Designing a minibinder against an Spx/MgsR family regulator

A surface that mixes charged and greasy groups poses a chemical problem: a binder must cover the nonpolar parts while replacing the water it strips from the polar ones. The site on this Spx/MgsR family RNA polymerase-binding regulatory protein is such a surface, with loops bearing arginine, lysine and aspartate, and helices presenting isoleucine, leucine and methionine among polar neighbors.

The target sequence: MTRLFCIDRCTTCQAAKKDLKERGVAYDSIDLKTDPPTKEELTRWIKQHPRGIAAFFNTSGILYRELDMKTKRKELSEEELVELLSSEGMLVKRPILEYQGEVIVGYKKEMYEDFFDAK

The starting binder, a 64-residue design with three helices: GEEREEQYEFLDDKIEQLEELGFENWSKERKKRVARIIMRELMRRYPGAEYLEYTFYKYIFENQ

Folding the sequences together gives this model.
Amino acid sequence: MTRLFCIDRCTTCQAAKKDLKERGVAYDSIDLKTDPPTKEELTRWIKQHPRGIAAFFNTSGILYRELDMKTKRKELSEEELVELLSSEGMLVKRPILEYQGEVIVGYKKEMYEDFFDAK
Amino acid sequence: GEEREEQYEFLDDKIEQLEELGFENWSKERKKRVARIIMRELMRRYPGAEYLEYTFYKYIFENQ
């Protein structure tokens, strides 16, 4: 099953959707604000991603800065951080594509090219 | 959502666009001009959003 986690007004997310459409890849679009990833999903993705949990934070986001997450990431456990990400979709980096059990975070055309060419 | 979430969504989208354009390499003057344009549009859409000005300008002018 292919899922794309997005927010409605997100230019990067629209670029990812266009890329997937041009490739003919069908997916379910998931709204991060109402349906953030579960703790189980995040834990699984963090283990496979080369940058771990750091990849999943929207570090440039206004909520991230408002909550002083840079400090909190040094103080809180991974379990506590996963809880925050699963409860606050605006903290989650977008888009997130889950395809055939693998995850890719963010969008750049070259990233998607490399990912799908390896398939 | 709240109207505050819409304000965050607006600014986050602008930040993502600026980062894609490589704005960290722009002059201070260019950063200031574009930041002012973005904040003016935000406050036009959401008249009570001026409370975000400090956080947004702090982001724009910090090295990351």

All structures here were computed rather than measured, so every effect on binding should be read as a prediction. Each trial mutated the incumbent, the best design up to that point, and was compared with it. The starting design had no reliable modeled placement on the target.

Trial 1. Relative to the incumbent, E16H/Y59F/E62K made the predicted interaction weaker. The mutations removed an acid from helix 1, and a hydroxyl from helix 3 along with reversing a charge there. Neither design docked convincingly, so no contact could account for the loss.

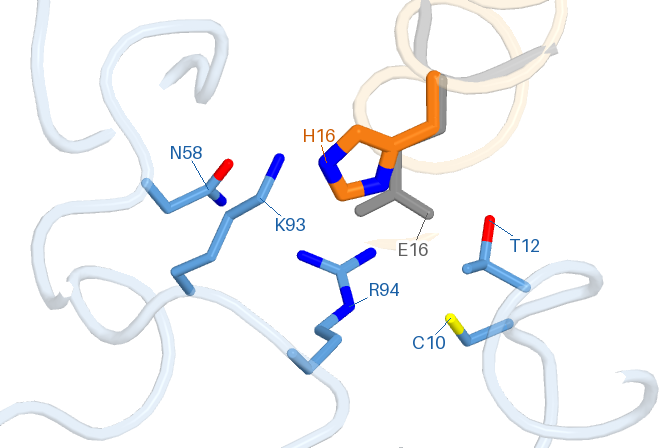
E16H near target C10, T12, N58, K93 and R94, with the old side chain gray, the new one orange and target residues blue. Dashes in these pictures mark polar contacts in a single prediction; the text counts only contacts that most of the models share.

Trial 2. After Y8D/E19Q, the binder showed a loss in predicted affinity. Helix 1 exchanged an aromatic ring for a small acid and had a glutamate neutralized. Aspartate offers little packing surface and favors helices poorly, but without a dependable complex these were only possible causes.

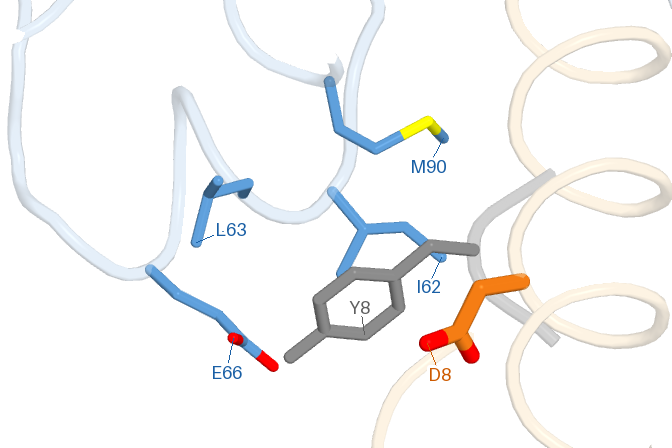
Y8D near target I62, L63, E66 and M90.

Trial 3. Modeled binding under E9M/I15H/Q17S was impaired. All three mutations lay in helix 1, where an acid became nonpolar, a hydrophobic residue became polar and an amide gave way to a short hydroxyl. The placement remained uncertain, leaving the loss unexplained.

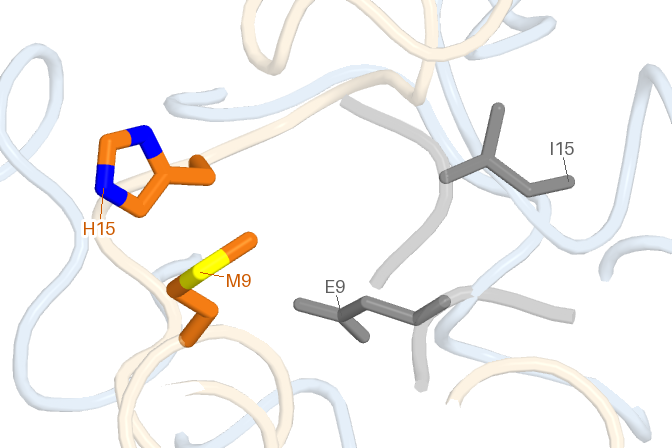
E9M and I15H, with the old binder laid onto the new pose and no target residue close enough to draw.

Trial 4. Next came E9Q/E16M/L52I, and the predicted verdict was a loss. Helix 1 gave up two negative charges, while a leucine in helix 3 became its beta-branched isomer. Every variant lacking the binder's E9 or E16 had so far fared worse, though always with other mutations present and no trustworthy contacts.

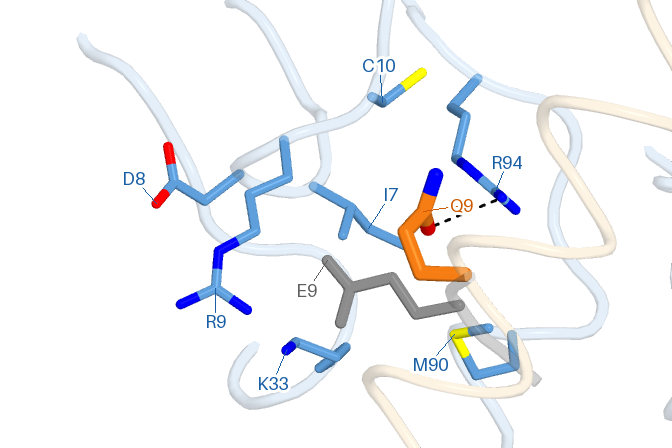
E9Q near target I7, D8, R9, C10, K33, M90 and R94.

Trial 5. E19H left the predicted interaction about as strong as the incumbent's. The new histidine in helix 1 made no persistent contact with the target, consistent with a position that contributed little directly.

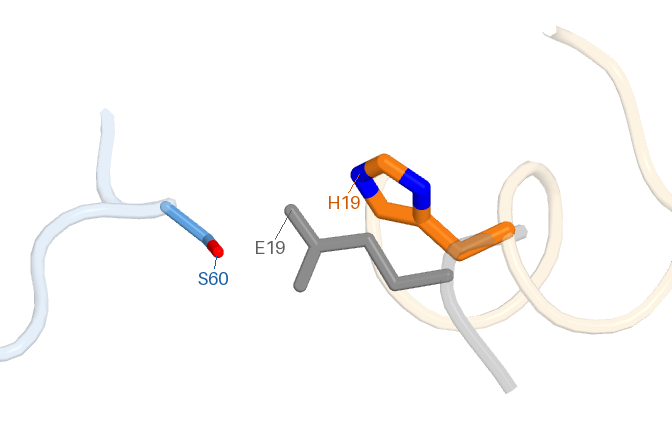
E19H near target S60.

Trial 6. After I15L, computed affinity was on a par with the incumbent's. This helix 1 mutation kept the size and hydrophobicity of the side chain and only moved its branch point. The binder still had no well-defined place on the target.

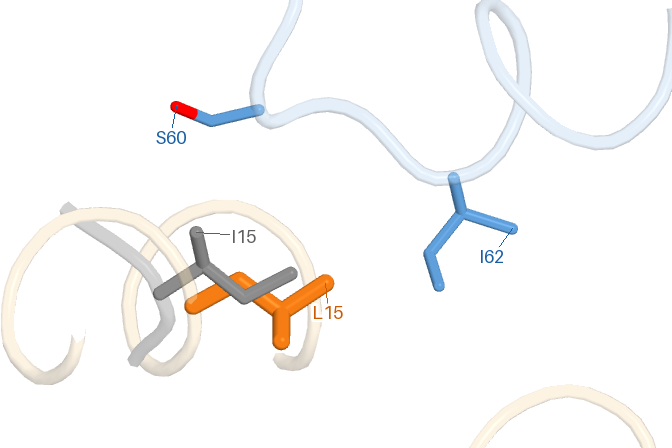
I15L near target S60 and I62.

Trial 7. Predicted binding under E29S was essentially preserved. Replacing an acid in helix 2 with a small neutral residue did nothing to settle the docking, and gave no sign that this charge mattered.

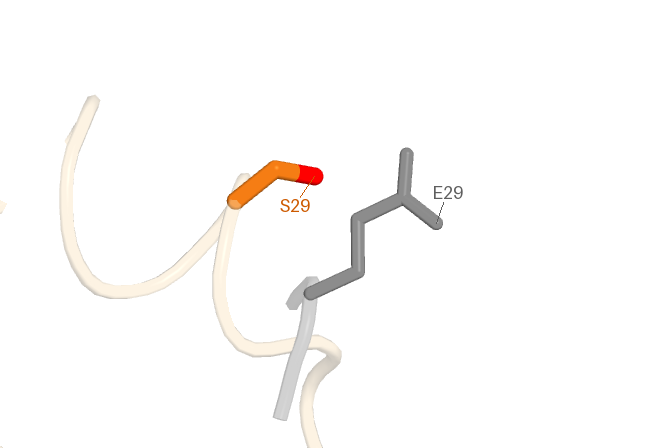
E29S, with no target residue close enough to draw.

Trial 8. For E16L/Y59D, the computed verdict was a loss. An acid in helix 1 became hydrophobic, and an aromatic residue in helix 3 became acidic. Both binder positions had also changed in trial 1, and again there was no reliable interface from which to apportion blame.

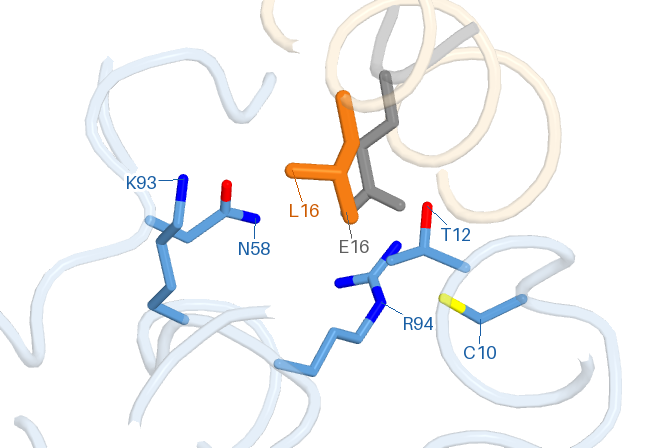
E16L near target C10, T12, N58, K93 and R94.

Trial 9. Relative to the incumbent, Y8A/L11Y/L52H weakened the modeled interaction. Helix 1 lost a ring at one position and gained one a turn later, while helix 3 traded leucine for a more polar residue. Nonpolar packing may have suffered, but the docking was too uncertain to show it.

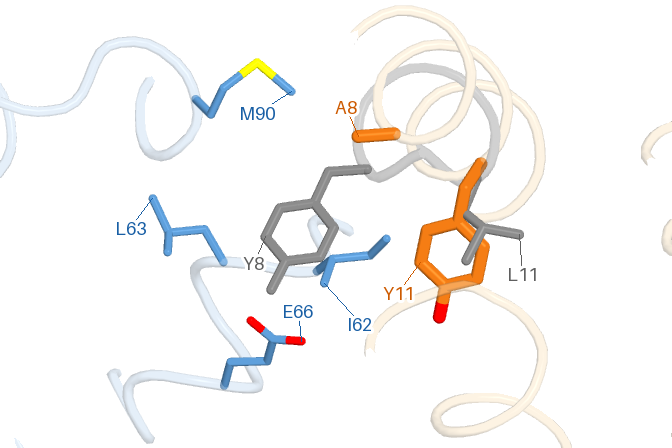
Y8A and L11Y near target I62, L63, E66 and M90.

Trial 10. After T55N/E62D, the binder showed parity in expected affinity. In helix 3, threonine became an amide and an acid was shortened. Since neither design had a settled binding mode, this said little about what those positions would need in a formed interface.

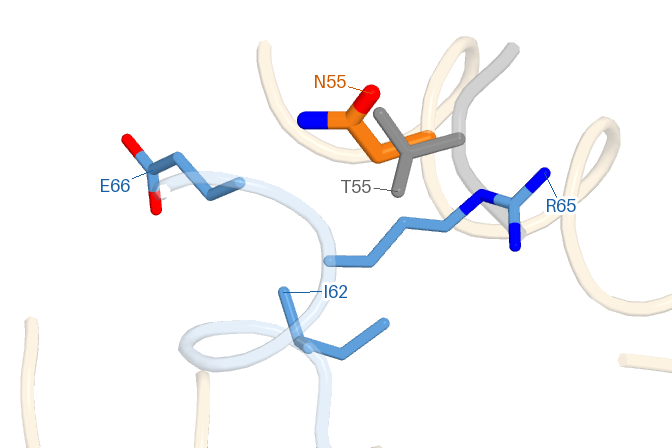
T55N near target I62, R65 and E66.

Trial 11. Modeled binding under R45E/E62W was about unchanged. A charge reversal in helix 2 and a large ring in helix 3 were substantial chemical changes, yet they yielded no credible complex. The starting design remained the incumbent.

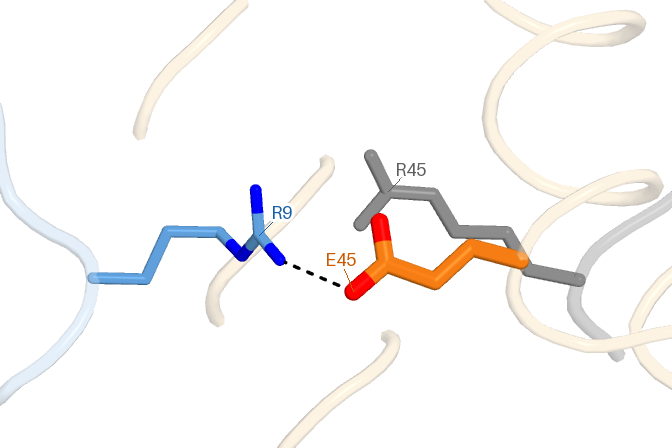
R45E near target R9.

Trial 12. Next came E19R/E20A/K28Y, and the predicted verdict was neutral. Helix 1 lost two acids and gained an arginine, and the binder's K28 became aromatic. The placement was still unresolved, and none of the mutations was kept.

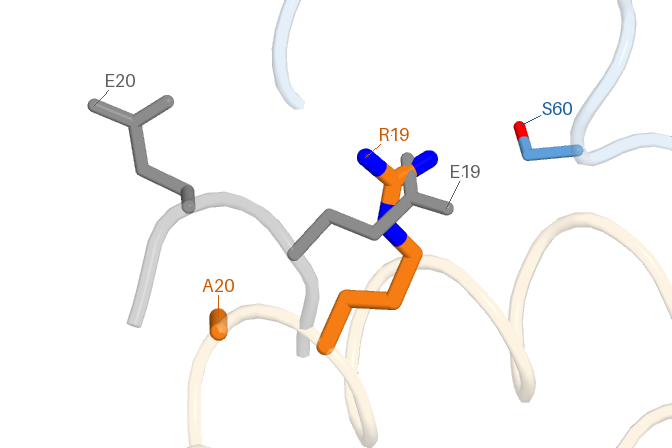
E19R and E20A near target S60.

Trial 13. Relative to the incumbent, E5A/E19R made the predicted interaction stronger. The binder now had a defined placement, with its A5 in helix 1 resting against target K33, whereas its R19 made no lasting contact. Alanine favors helices and can fit closely against the hydrocarbon stem of a lysine. E5A was thus the likelier contributor, especially as E19R had been present in trial 12, but it was never tested alone. Both mutations were carried forward.

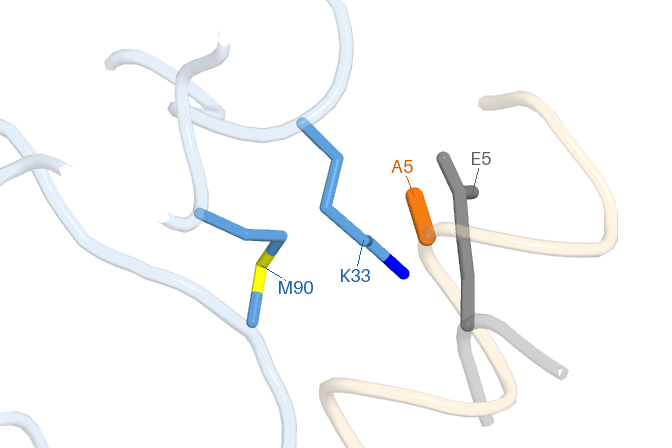
E5A near target K33 and M90.

Trial 14. After E9R/E16K/Q64F, the binder showed a large loss in predicted affinity. In the incumbent, E9 had lain against target I7, R9 and K33, hydrogen bonded to the backbone of D8 and R9, and formed a salt bridge with K33. The binder's E16 had packed on target T11 and bonded to its backbone, and the terminal Q64 had bonded to the backbone of target T59. The variant no longer docked reliably. Putting positive charges where acids had engaged a basic loop and its neighboring threonine was a plausible cause, although the three effects could not be separated.

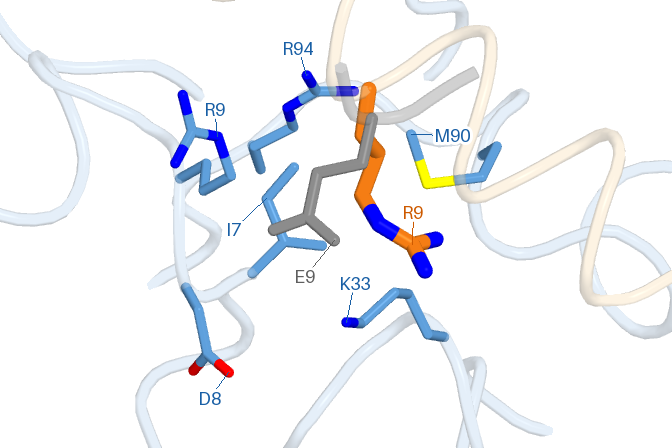
E9R near target I7, D8, R9, K33, M90 and R94, with the variant laid onto the earlier design's pose.

Trial 15. Predicted binding under Y8A/L11V was impaired. The binder's Y8 had covered target I62, L63 and M90, and its L11 had also leaned on I62. Neither smaller replacement kept a steady contact, and the binder took up a different position. Together, the larger side chains probably supplied the reach needed to bury this hydrophobic patch.

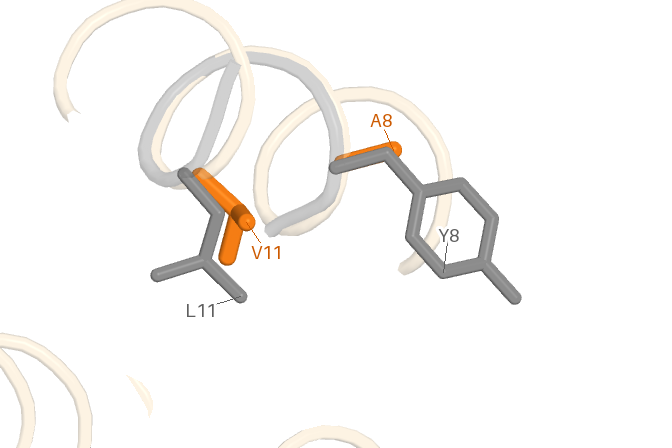
Y8A and L11V, with the old binder laid onto the new pose and no target residue close enough to draw.

Trial 16. For Y8L/E9D/Y59R, the computed verdict was a large loss. Besides altering the binder's Y8 and E9, this removed Y59 in helix 3, which had packed against target S60 and R65 and hydrogen bonded to the S60 backbone. No dependable placement survived. Leucine preserved hydrophobicity and aspartate preserved charge, but both are shorter than what they replaced. Reach may therefore have mattered, though Y59R could also have caused the loss.

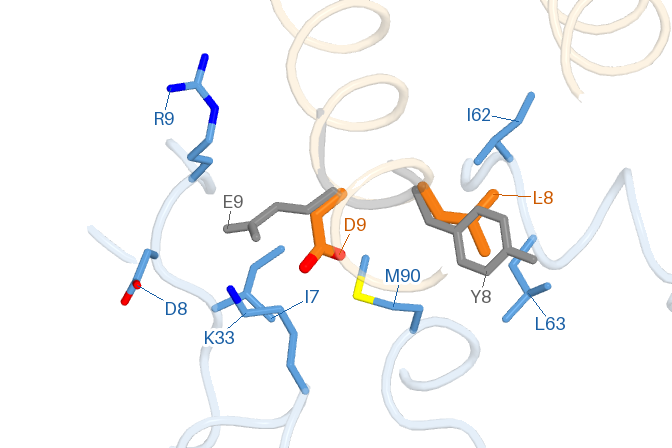
E9D and Y8L near target I7, D8, R9, K33, I62, L63 and M90, with the variant laid onto the earlier design's pose.

Trial 17. Q64Y made the modeled interaction neither appreciably stronger nor weaker. The binder's last residue exchanged a hydrogen bond to the backbone of target T59 for packing against target R65, and its E16 gained a hydrogen bond to target T11. These changes may have offset one another, and the mutation was not kept.

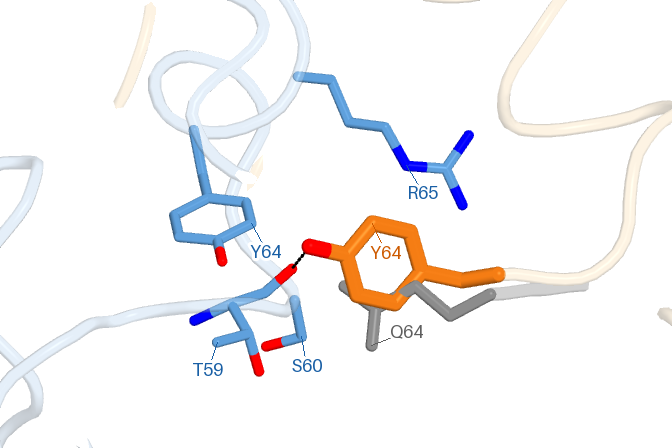
Q64Y near target T59, S60, Y64 and R65.

Trial 18. After D13F, the binder showed a large gain in predicted affinity. Its D13 in helix 1 had packed against target R9 and formed a salt bridge with it; F13 kept the packing without the charge pair. An exposed salt bridge often earns little because water competes for both partners, whereas a ring can cover an arginine's stem and flat guanidinium group. That, perhaps with better helix stability, may explain the gain. The binder's E16 also gained a hydrogen bond to target T11, but the same bond had brought no net benefit in trial 17. D13F was carried forward.

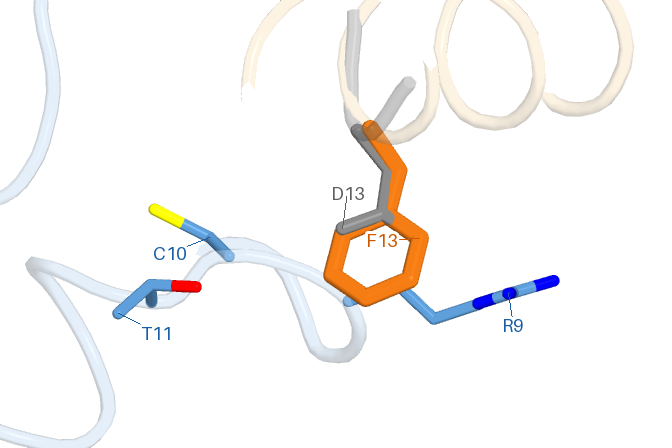
D13F near target R9, C10 and T11.

Trial 19. Modeled binding under E2R/E6D/Y51R was improved. In helix 1, neither glutamate had held a contact; now D6 formed a salt bridge with target K33, while R2 brought a like charge close to that lysine. In helix 3, Y51 had only grazed target E66, and R51 formed a salt bridge with it. The binder's Y8 gained packing and a hydrogen bond with E66, as its T55 lost a hydrogen bond to that residue. The new charge pairs plausibly outweighed the repulsion, but no single mutation could be credited. All three were kept.

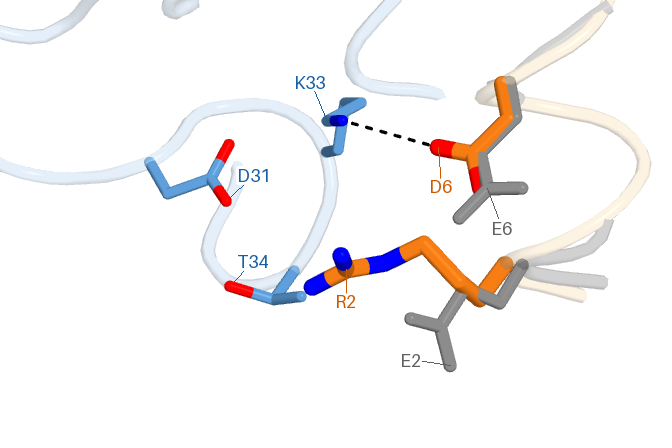
E2R and E6D near target D31, K33 and T34.

The best design overall carried E2R/E5A/E6D/D13F/E19R/Y51R. It was predicted to bind far better than the start, with a confidently modeled interface.

Its sequence: GRERADQYEFLDFKIEQLRELGFENWSKERKKRVARIIMRELMRRYPGAERLEYTFYKYIFENQ

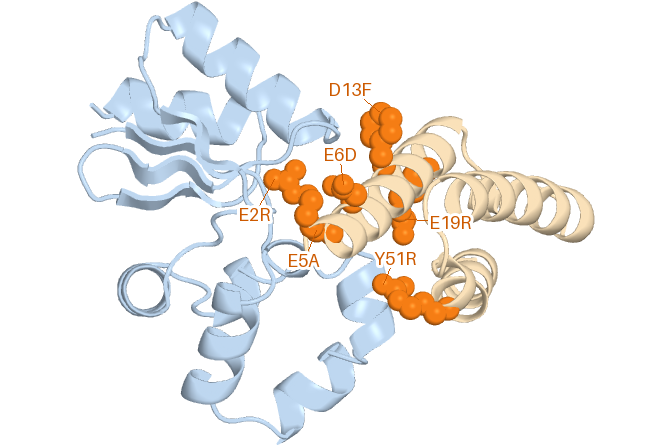
The whole final complex, with the target pale blue, the binder pale orange and the side chains that differ from the start shown as orange spheres.

Against this target, the predictions favored a binder that used helix 1 to span the basic loops and the hydrophobic patch, with support from helix 3. On the basic side, they favored a small residue at binder position 5 and acids at 6 and 9 around target K33, with E9 also bonding to the loop backbone. Target R9 was better served by phenylalanine than aspartate at position 13, the only gain isolated to one mutation. The binder's E16 hydrogen bonded to target T11, and its D12, never varied, engaged target N58, R94 and the I62 backbone.

On the hydrophobic side, the predictions favored bulky residues: the binder's Y8 over target I62, L63 and M90, with L11, T55, F56 and Y59 also surrounding I62. Y59 further bonded to the target's S60 backbone, while target E66 took a hydrogen bond from Y8, packing from L52 and a salt bridge from R51.

The changes to avoid, on evidence from combined mutations, were shrinking binder positions 8 and 11, replacing the glutamates at 9 and 16, and giving up the tyrosine at 59. The binder's R2 and R45 remained near like charges on target K33 and R9, so their presence should not be read as a preference for arginine there.